# Fitting an antibody to a helical surface

How do you hold on to a surface made of helices? Their backbone hydrogen bonds are largely satisfied internally, so a binder must work mostly with side chains, many of them charged or polar and already content in water. That is our problem with a DUF5082 domain-containing protein from Bacillaceae, or possibly one domain of it.

The target sequence: MELLDEIEKKVQRGKFLLMVEILEGYRSNVHQAVNRIDGSLQMYRSADSSYAKHWEGETRNKYEEITAEIQHIGNKIDQQGDRLINAINKEIRSLLAKCEALR

The starting antibody Fv: VH: EVQLQESGPSLVKPSQTLSLTCSVTGDSITNNGWSWIRKFPGNKLEYMGYIYARRPYSYHPSLKSRISITRDTSKNQHYLQLSSVTTEDTATYYCANVYLQYWGEGTLVTVSA VL: DIVLTQSPATLSVTPGDSVSLSCRASQSVDDPDHWYQQKSHESPRLLIKYTFILVSGIPSRFSGSGSGTDFTLSINSVETEDFGMYFCQQYQDNYYTFGGGTKLEIK

Predicted starting complex, target first:
Amino acid sequence: MELLDEIEKKVQRGKFLLMVEILEGYRSNVHQAVNRIDGSLQMYRSADSSYAKHWEGETRNKYEEITAEIQHIGNKIDQQGDRLINAINKEIRSLLAKCEALR
Amino acid sequence: EVQLQESGPSLVKPSQTLSLTCSVTGDSITNNGWSWIRKFPGNKLEYMGYIYARRPYSYHPSLKSRISITRDTSKNQHYLQLSSVTTEDTATYYCANVYLQYWGEGTLVTVSA
Amino acid sequence: DIVLTQSPATLSVTPGDSVSLSCRASQSVDDPDHWYQQKSHESPRLLIKYTFILVSGIPSRFSGSGSGTDFTLSINSVETEDFGMYFCQQYQDNYYTFGGGTKLEIK
Repeated sequence: MELLDEIEKKVQRGKFLLMVEILEGYRSNVHQAVNRIDGSLQMYRSADSSYAKHWEGETRNKYEEITAEIQHIGNKIDQQGDRLINAINKEIRSLLAKCEALR
Repeated sequence: EVQLQESGPSLVKPSQTLSLTCSVTGDSITNNGWSWIRKFPGNKLEYMGYIYARRPYSYHPSLKSRISITRDTSKNQHYLQLSSVTTEDTATYYCANVYLQYWGEGTLVTVSA
Repeated sequence: DIVLTQSPATLSVTPGDSVSLSCRASQSVDDPDHWYQQKSHESPRLLIKYTFILVSGIPSRFSGSGSGTDFTLSINSVETEDFGMYFCQQYQDNYYTFGGGTKLEIK
């Protein structure tokens, strides 16, 4: 086994480990973004229930429809965030397997 | 610097609900997910579950019917509730972030008549 | 469900000894293994992530290895501050599993 081959393996392993670090940072950023959206939705619902209770008739019905759509969109964002976290975790596993193959 | 601190009663009677608070300082709880873990006498660790956004995750199967993890972003706190406790629930309870890198100091809860 | 079995349950050593702690998973999965240390009256501390990556600030005498079902934490030349509990951990299917722990104690 040539010395140059071992050096090349070390360099390639280092590249994969750097990619793991980058993905960990991205994963943290995804968590942060989703949590901020959920926090904003919680504040909206608190203000909404206090403010909208004074509305009636067609205005009330339209407002309730818009509020339900906002909640639905929030749930989809949570689900998409979870899918992205899972994809990031799978890529981290793949990179670690490539590191093991180069030992 | 993120700090986590557990608070709540140190003694709970059987059949009651155990309620604990984790207070987070140095960061907003919207910047992370938050876990509860307990350590039994005999040094066994059990992951209880975590909260991330509005979706509770990963409740231990033996706890599913008795556990609730919630949060209040305005107080920067998250909470553990465990109903119908028995002496087997005696443990040191820790809160931590979802990656289990930052842990609180832990609080011993004894379940005794 | 994955069960993590740690052995030995207790390991008595003299400072300066080199030791290996074993963690065995009940099934072969691609999930990495993580290692925590807990000293008396302290909270757990992450030592090794992803089987072999040493966390920043952890002494280089700690190392990790393994794959499949068999994982190892190694401590080269144990120091007095190393005595305590060691736990392995995996994350799979949105759930965290800990091993039963190994107590490292002074002989």

Every structure and binding effect here is a model prediction, and experiments might disagree. Numbering runs sequentially along each chain. Antibody residues carry VH or VL, and unprefixed residues belong to the target. Each trial modifies the template, meaning the best design so far. We begin with an antibody that the model cannot place reliably.

## Around the light chain and CDR-H3

Carrying VH V98->T / VL K49->D, the complex is predicted to be less stable than the template. One substitution makes CDR-H3 more polar, and the other reverses a framework charge. Neither design has a trustworthy pose, so contacts cannot tell us why.

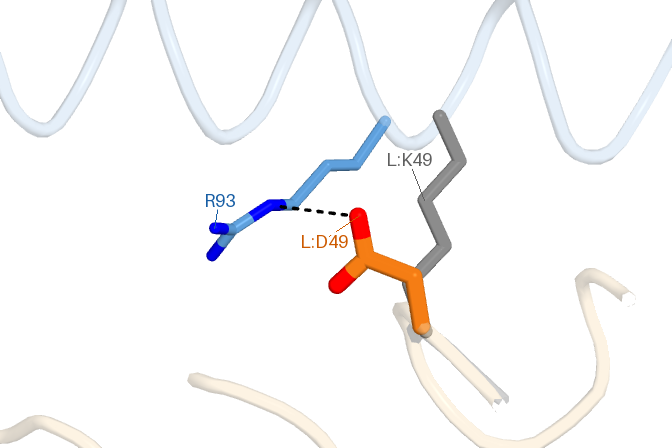
VL K49->D and target R93, with the old binder laid onto the new pose; close-ups show old side chains gray, new ones orange and target residues blue. Dashes in these pictures mark polar contacts in a single prediction; the text goes by what most predictions agree on, which may be fewer bonds.

For VL D30->E, the model reports essentially unaltered binding. This CDR-L1 acid grows by one methylene, the placement remains uncertain, and we keep the starting design.

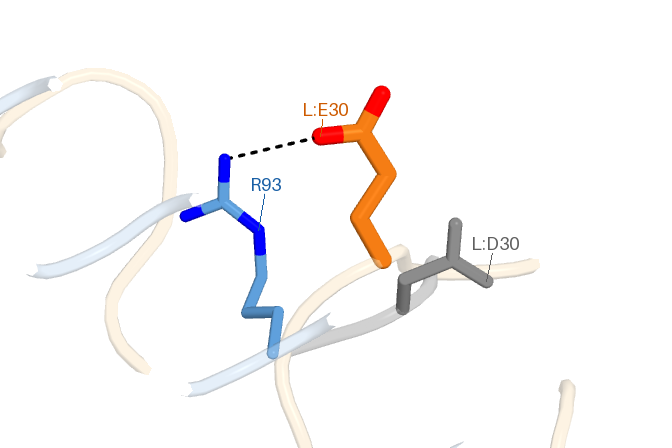
VL D30->E with target R93.

## The heavy-chain loops and the surface around H31

The VH Y52->W form is predicted to grip the target more tightly, and becomes the template. We now have a credible pose. The CDR-H2 tryptophan lies against H31, V34, G81 and D82, while its backbone hydrogen-bonds to N35. The broader ring plausibly covers this patch better than tyrosine, helped by the room that G81 leaves.

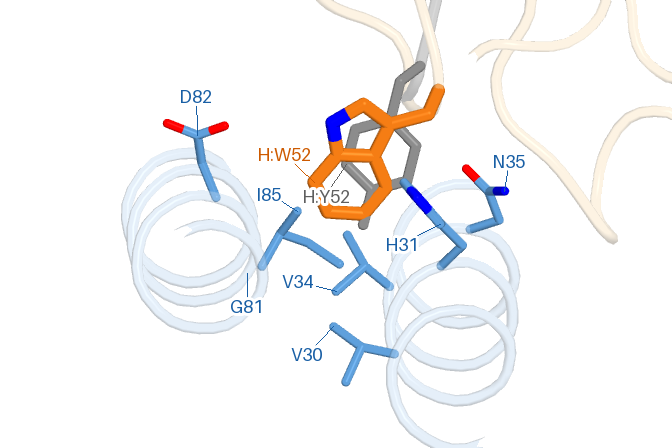
VH Y52->W with target H31, V34, N35, G81, D82 and I85.

Per the model, binding after VH Y99->L moves sharply downward. This CDR-H3 tyrosine both rests against and hydrogen-bonds to R27 and H31. With leucine, the pose becomes unreliable. We have removed a flat ring and a hydroxyl together, and either could matter against these polar partners.

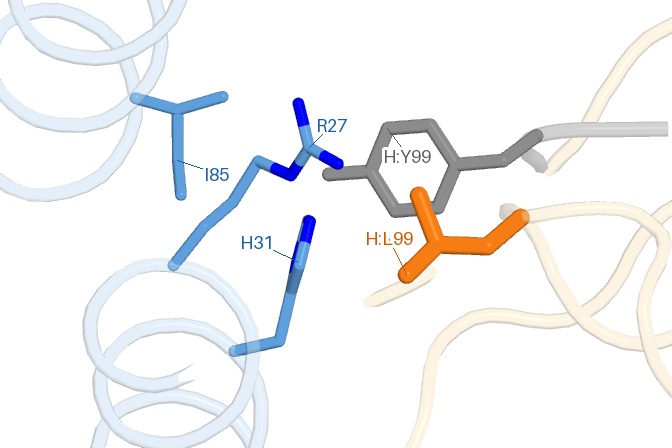
VH Y99->L with target R27, H31 and I85.

The VH N31->Y / VH R54->K variant is expected to engage the target less strongly than the template. Originally, the CDR-H1 asparagine touches Q32, and the CDR-H2 arginine holds D38 through a salt bridge, close contact and a backbone hydrogen bond. The variant has no dependable placement. Added bulk or the lost guanidinium could be responsible, and we cannot separate them.

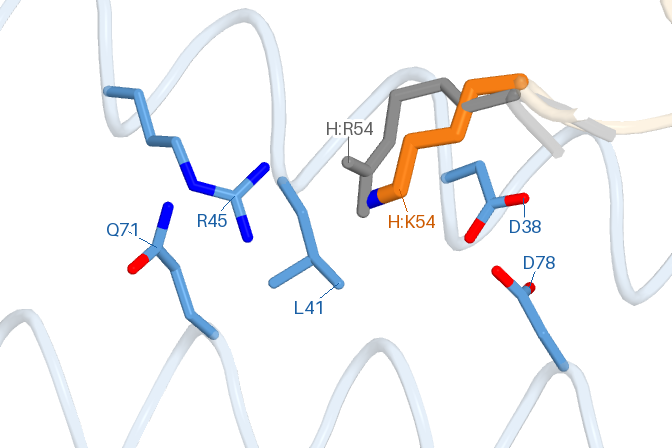
VH R54->K with target D38, Q71 and D78.

## CDR-L2 and the surface around E24

Were the binder to take on VL Y50->R, the predicted result would be a large loss of binding. The tyrosine hydrogen-bonds to E24 and R27 and nestles against E24, I92 and L96. With arginine, the model can no longer settle on a pose. A positive charge might suit E24, but probably not R27 or the hydrophobic neighbors.

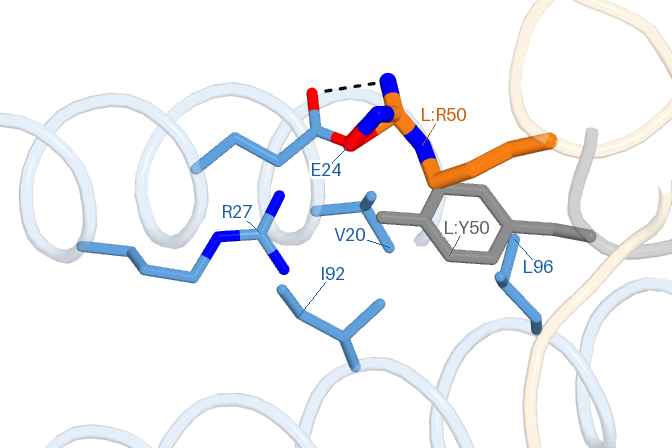
VL Y50->R with target E24, R27, I92 and L96.

Carrying VL Y50->A, the modelled complex appears far less stable than the template, again without a reliable pose. Alanine adds no charge, so repulsion cannot explain both results. More likely, this mixed patch needs what tyrosine supplies: a ring for packing and a hydroxyl for polar partners.

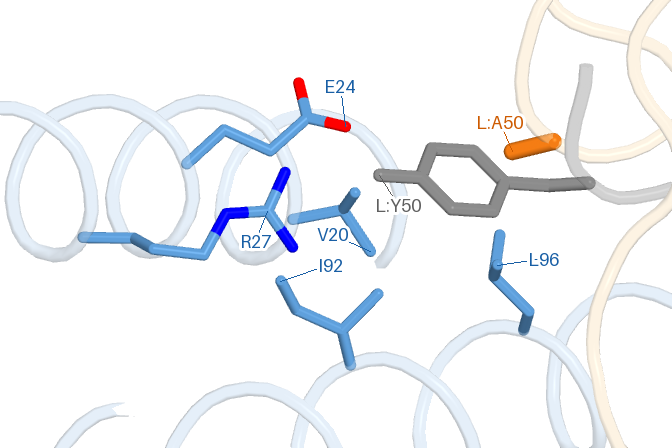
VL Y50->A with target E24, R27, I92 and L96.

## The heavy-chain loops along N35

For VH T30->L / VL T51->A, the model reports improved binding, and we carry both forward. In CDR-H1, leucine keeps threonine's backbone hydrogen bond to N35 and adds packing against that residue. VL position 51 has no persistent target contact either way. Meanwhile, VH R54 loses its backbone hydrogen bond to D38, and VL Y50 its hydrogen bond to R27. The new packing may help, but the credit belongs to the pair.

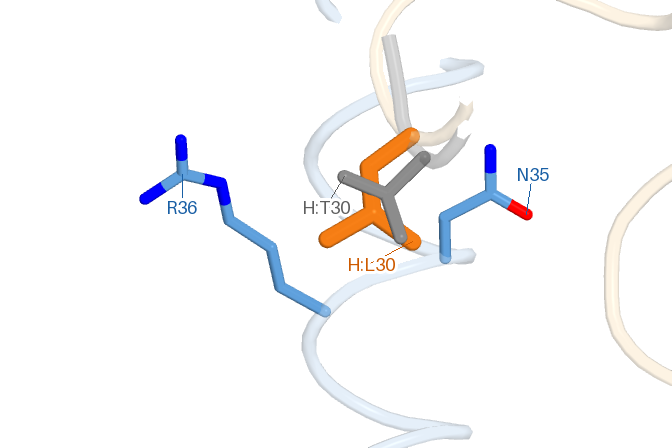
VH T30->L with target N35 and R36.

The VH G33->P form is predicted to hold the target more tightly, giving us a new template. Glycine only grazes H31, whereas proline sits against it. Proline also restricts the backbone, so it may both fill a gap and steady CDR-H1.

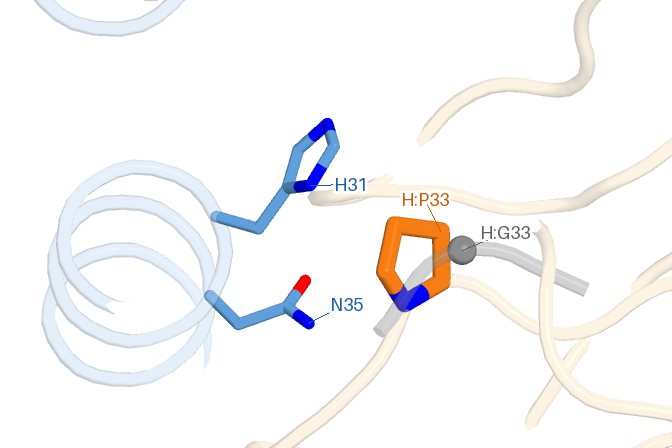
VH G33->P with target H31 and N35.

Per the model, binding after VH N31->T / VH A53->G moves upward, and both substitutions stay. Threonine keeps asparagine's contact with Q32 but gives up a hydrogen bond to R36. Glycine retains alanine's backbone hydrogen bond to N35. These contacts do not explain the gain.

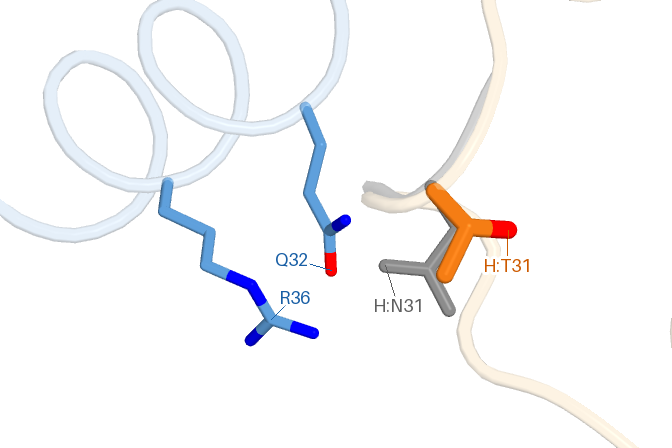
VH N31->T with target Q32 and R36.

The VH R54->S variant is expected to engage the target about as strongly as the template, so arginine stays. By now, that arginine lies against D38 and G74, hydrogen-bonds to Q71, N75 and the G74 backbone, and forms a salt bridge with D78. Serine simply hydrogen-bonds to D38, while neighboring VH R55 gains contact with D78. Perhaps that compensates, or perhaps the arginine's network barely repays the cost of displacing water.

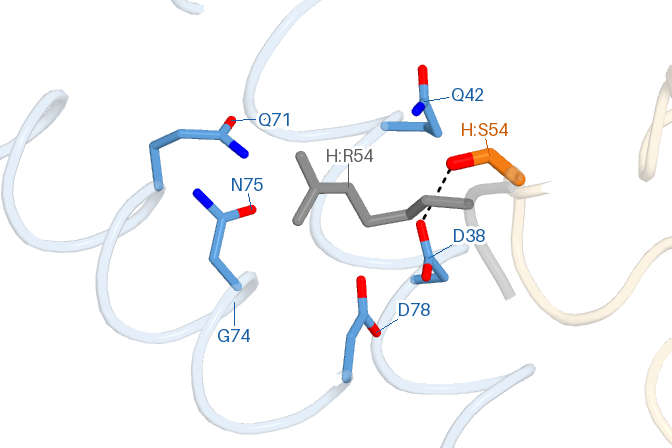
VH R54->S with target D38, Q71, G74, N75 and D78.

Were the binder to take on VH L30->A / VH V98->P, we would expect a loss of binding. Leucine contacts N35 and R36 and bonds to N35 through its backbone, whereas alanine only brushes Q32, N35 and R36. Proline meets H31 more closely than valine does. VH W52 gains a hydrogen bond to H31, and VH R71 a salt bridge with D38, but VH T31 leaves Q32 and VH R54 loses its bonds to G74 and D78. The interface rearranges too widely to blame either substitution alone.

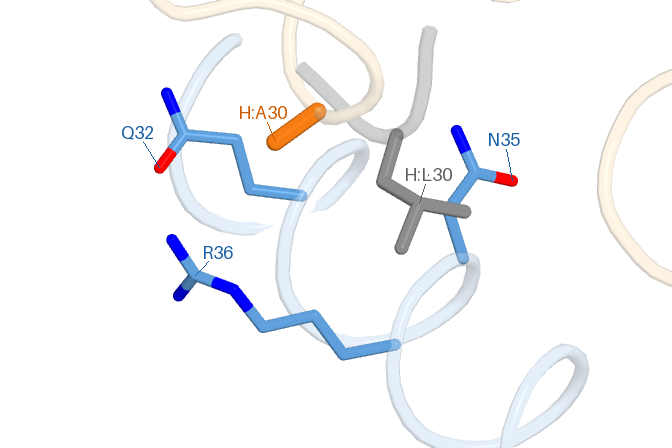
VH L30->A with target Q32, N35 and R36.

Carrying VH V98->L, the modelled complex appears about as stable as the template, which we keep. Both side chains only skim H31, suggesting that the extra carbon finds little to do. VH Y99 gains a hydrogen bond to R27, with no clear net benefit.

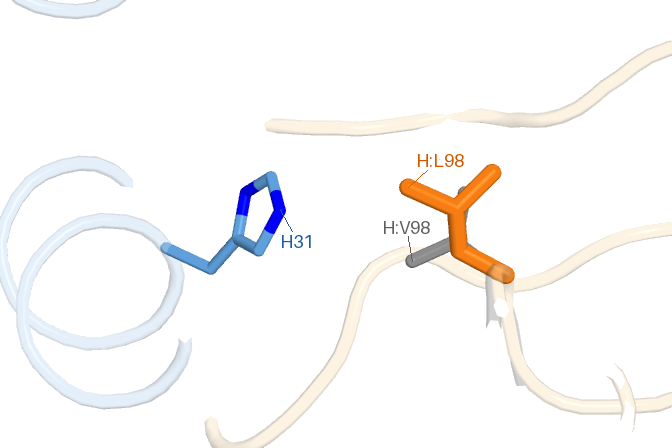
VH V98->L with target H31.

For VH N32->H / VL D93->E, the model reports much the same binding, and neither is adopted. VH position 32 bonds to N35 through its backbone, which histidine can do as well as asparagine. Neither CDR-L3 acid makes lasting contact with the target.

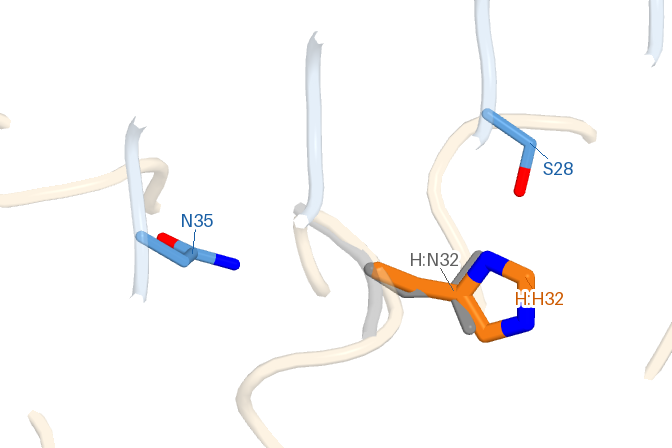
VH N32->H with target S28 and N35.

## The light-chain loops near R93 and L96

The VL D30->E form, now on the current template, is predicted to grip just about as tightly. Aspartate hardly reaches R93, while the longer glutamate forms a salt bridge with it. Water probably competes well for these charges, leaving little net gain. We keep aspartate.

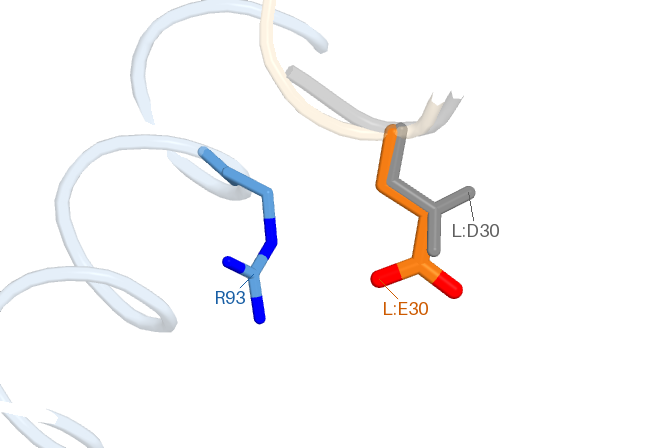
VL D30->E with target R93.

Per the model, binding after VH S28->V / VL F52->H moves downward. In CDR-H1, serine's faint contact with R36 disappears with valine. In CDR-L2, phenylalanine covers L17 and L96, whereas the more polar histidine only glances off E100 and R103. VH L30 also loses its hold on N35 and R36, although VH T31 and VH R71 gain bonds to N35 and D38 respectively, and VH Y99 meets the target's S28. Uncovering the leucines is a plausible cost, but neither substitution is tested alone.

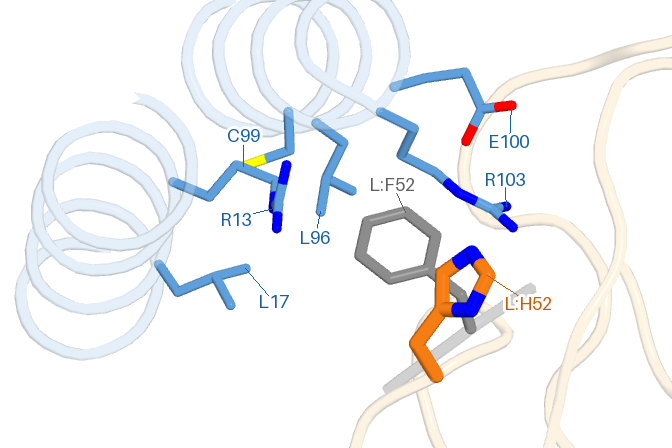
VL F52->H with target L17, L96, E100 and R103.

## The whole interface

The best design carries VH T30->L / VH N31->T / VH G33->P / VH Y52->W / VH A53->G / VL T51->A. Its predicted binding is far better than that of the start, with moderate confidence in the interface.

Its sequence: VH: EVQLQESGPSLVKPSQTLSLTCSVTGDSILTNPWSWIRKFPGNKLEYMGYIWGRRPYSYHPSLKSRISITRDTSKNQHYLQLSSVTTEDTATYYCANVYLQYWGEGTLVTVSA VL: DIVLTQSPATLSVTPGDSVSLSCRASQSVDDPDHWYQQKSHESPRLLIKYAFILVSGIPSRFSGSGSGTDFTLSINSVETEDFGMYFCQQYQDNYYTFGGGTKLEIK

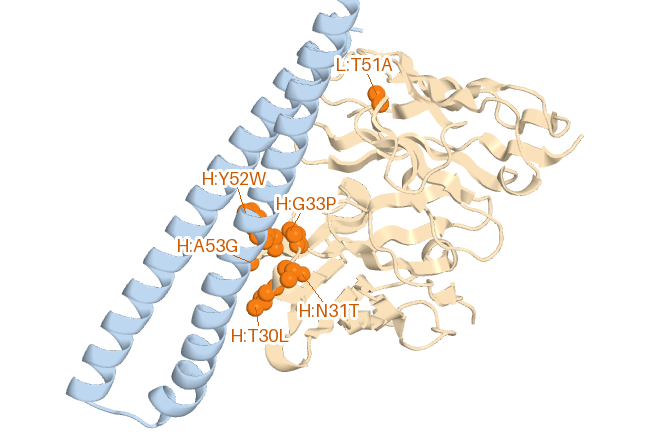
The whole final complex, with the target pale blue, the binder pale orange and side chains that differ from the start as orange spheres.

So what does this target want? The predictions favor aromatic side chains at three anchors: VH W52 across H31, V34, G81, D82 and I85; VH Y99 against R27 and H31; and VL Y50 between the polar E24 and R27 and the hydrophobic I92 and L96. They also favor a compact proline at VH position 33, against H31.

Around N35, the modelled interface relies on backbone hydrogen bonds from VH L30, VH N32 and VH G53. Leucine at VH position 30 and phenylalanine at VL position 52, over L17 and L96, look worth keeping, though that evidence comes from paired substitutions.

Above all, the predictions argue against trading either anchoring tyrosine for a nonaromatic residue. They also caution against judging a design by its salt bridges: removing the one at VH position 54, or adding one at VL position 30, leaves computed binding about where it stands.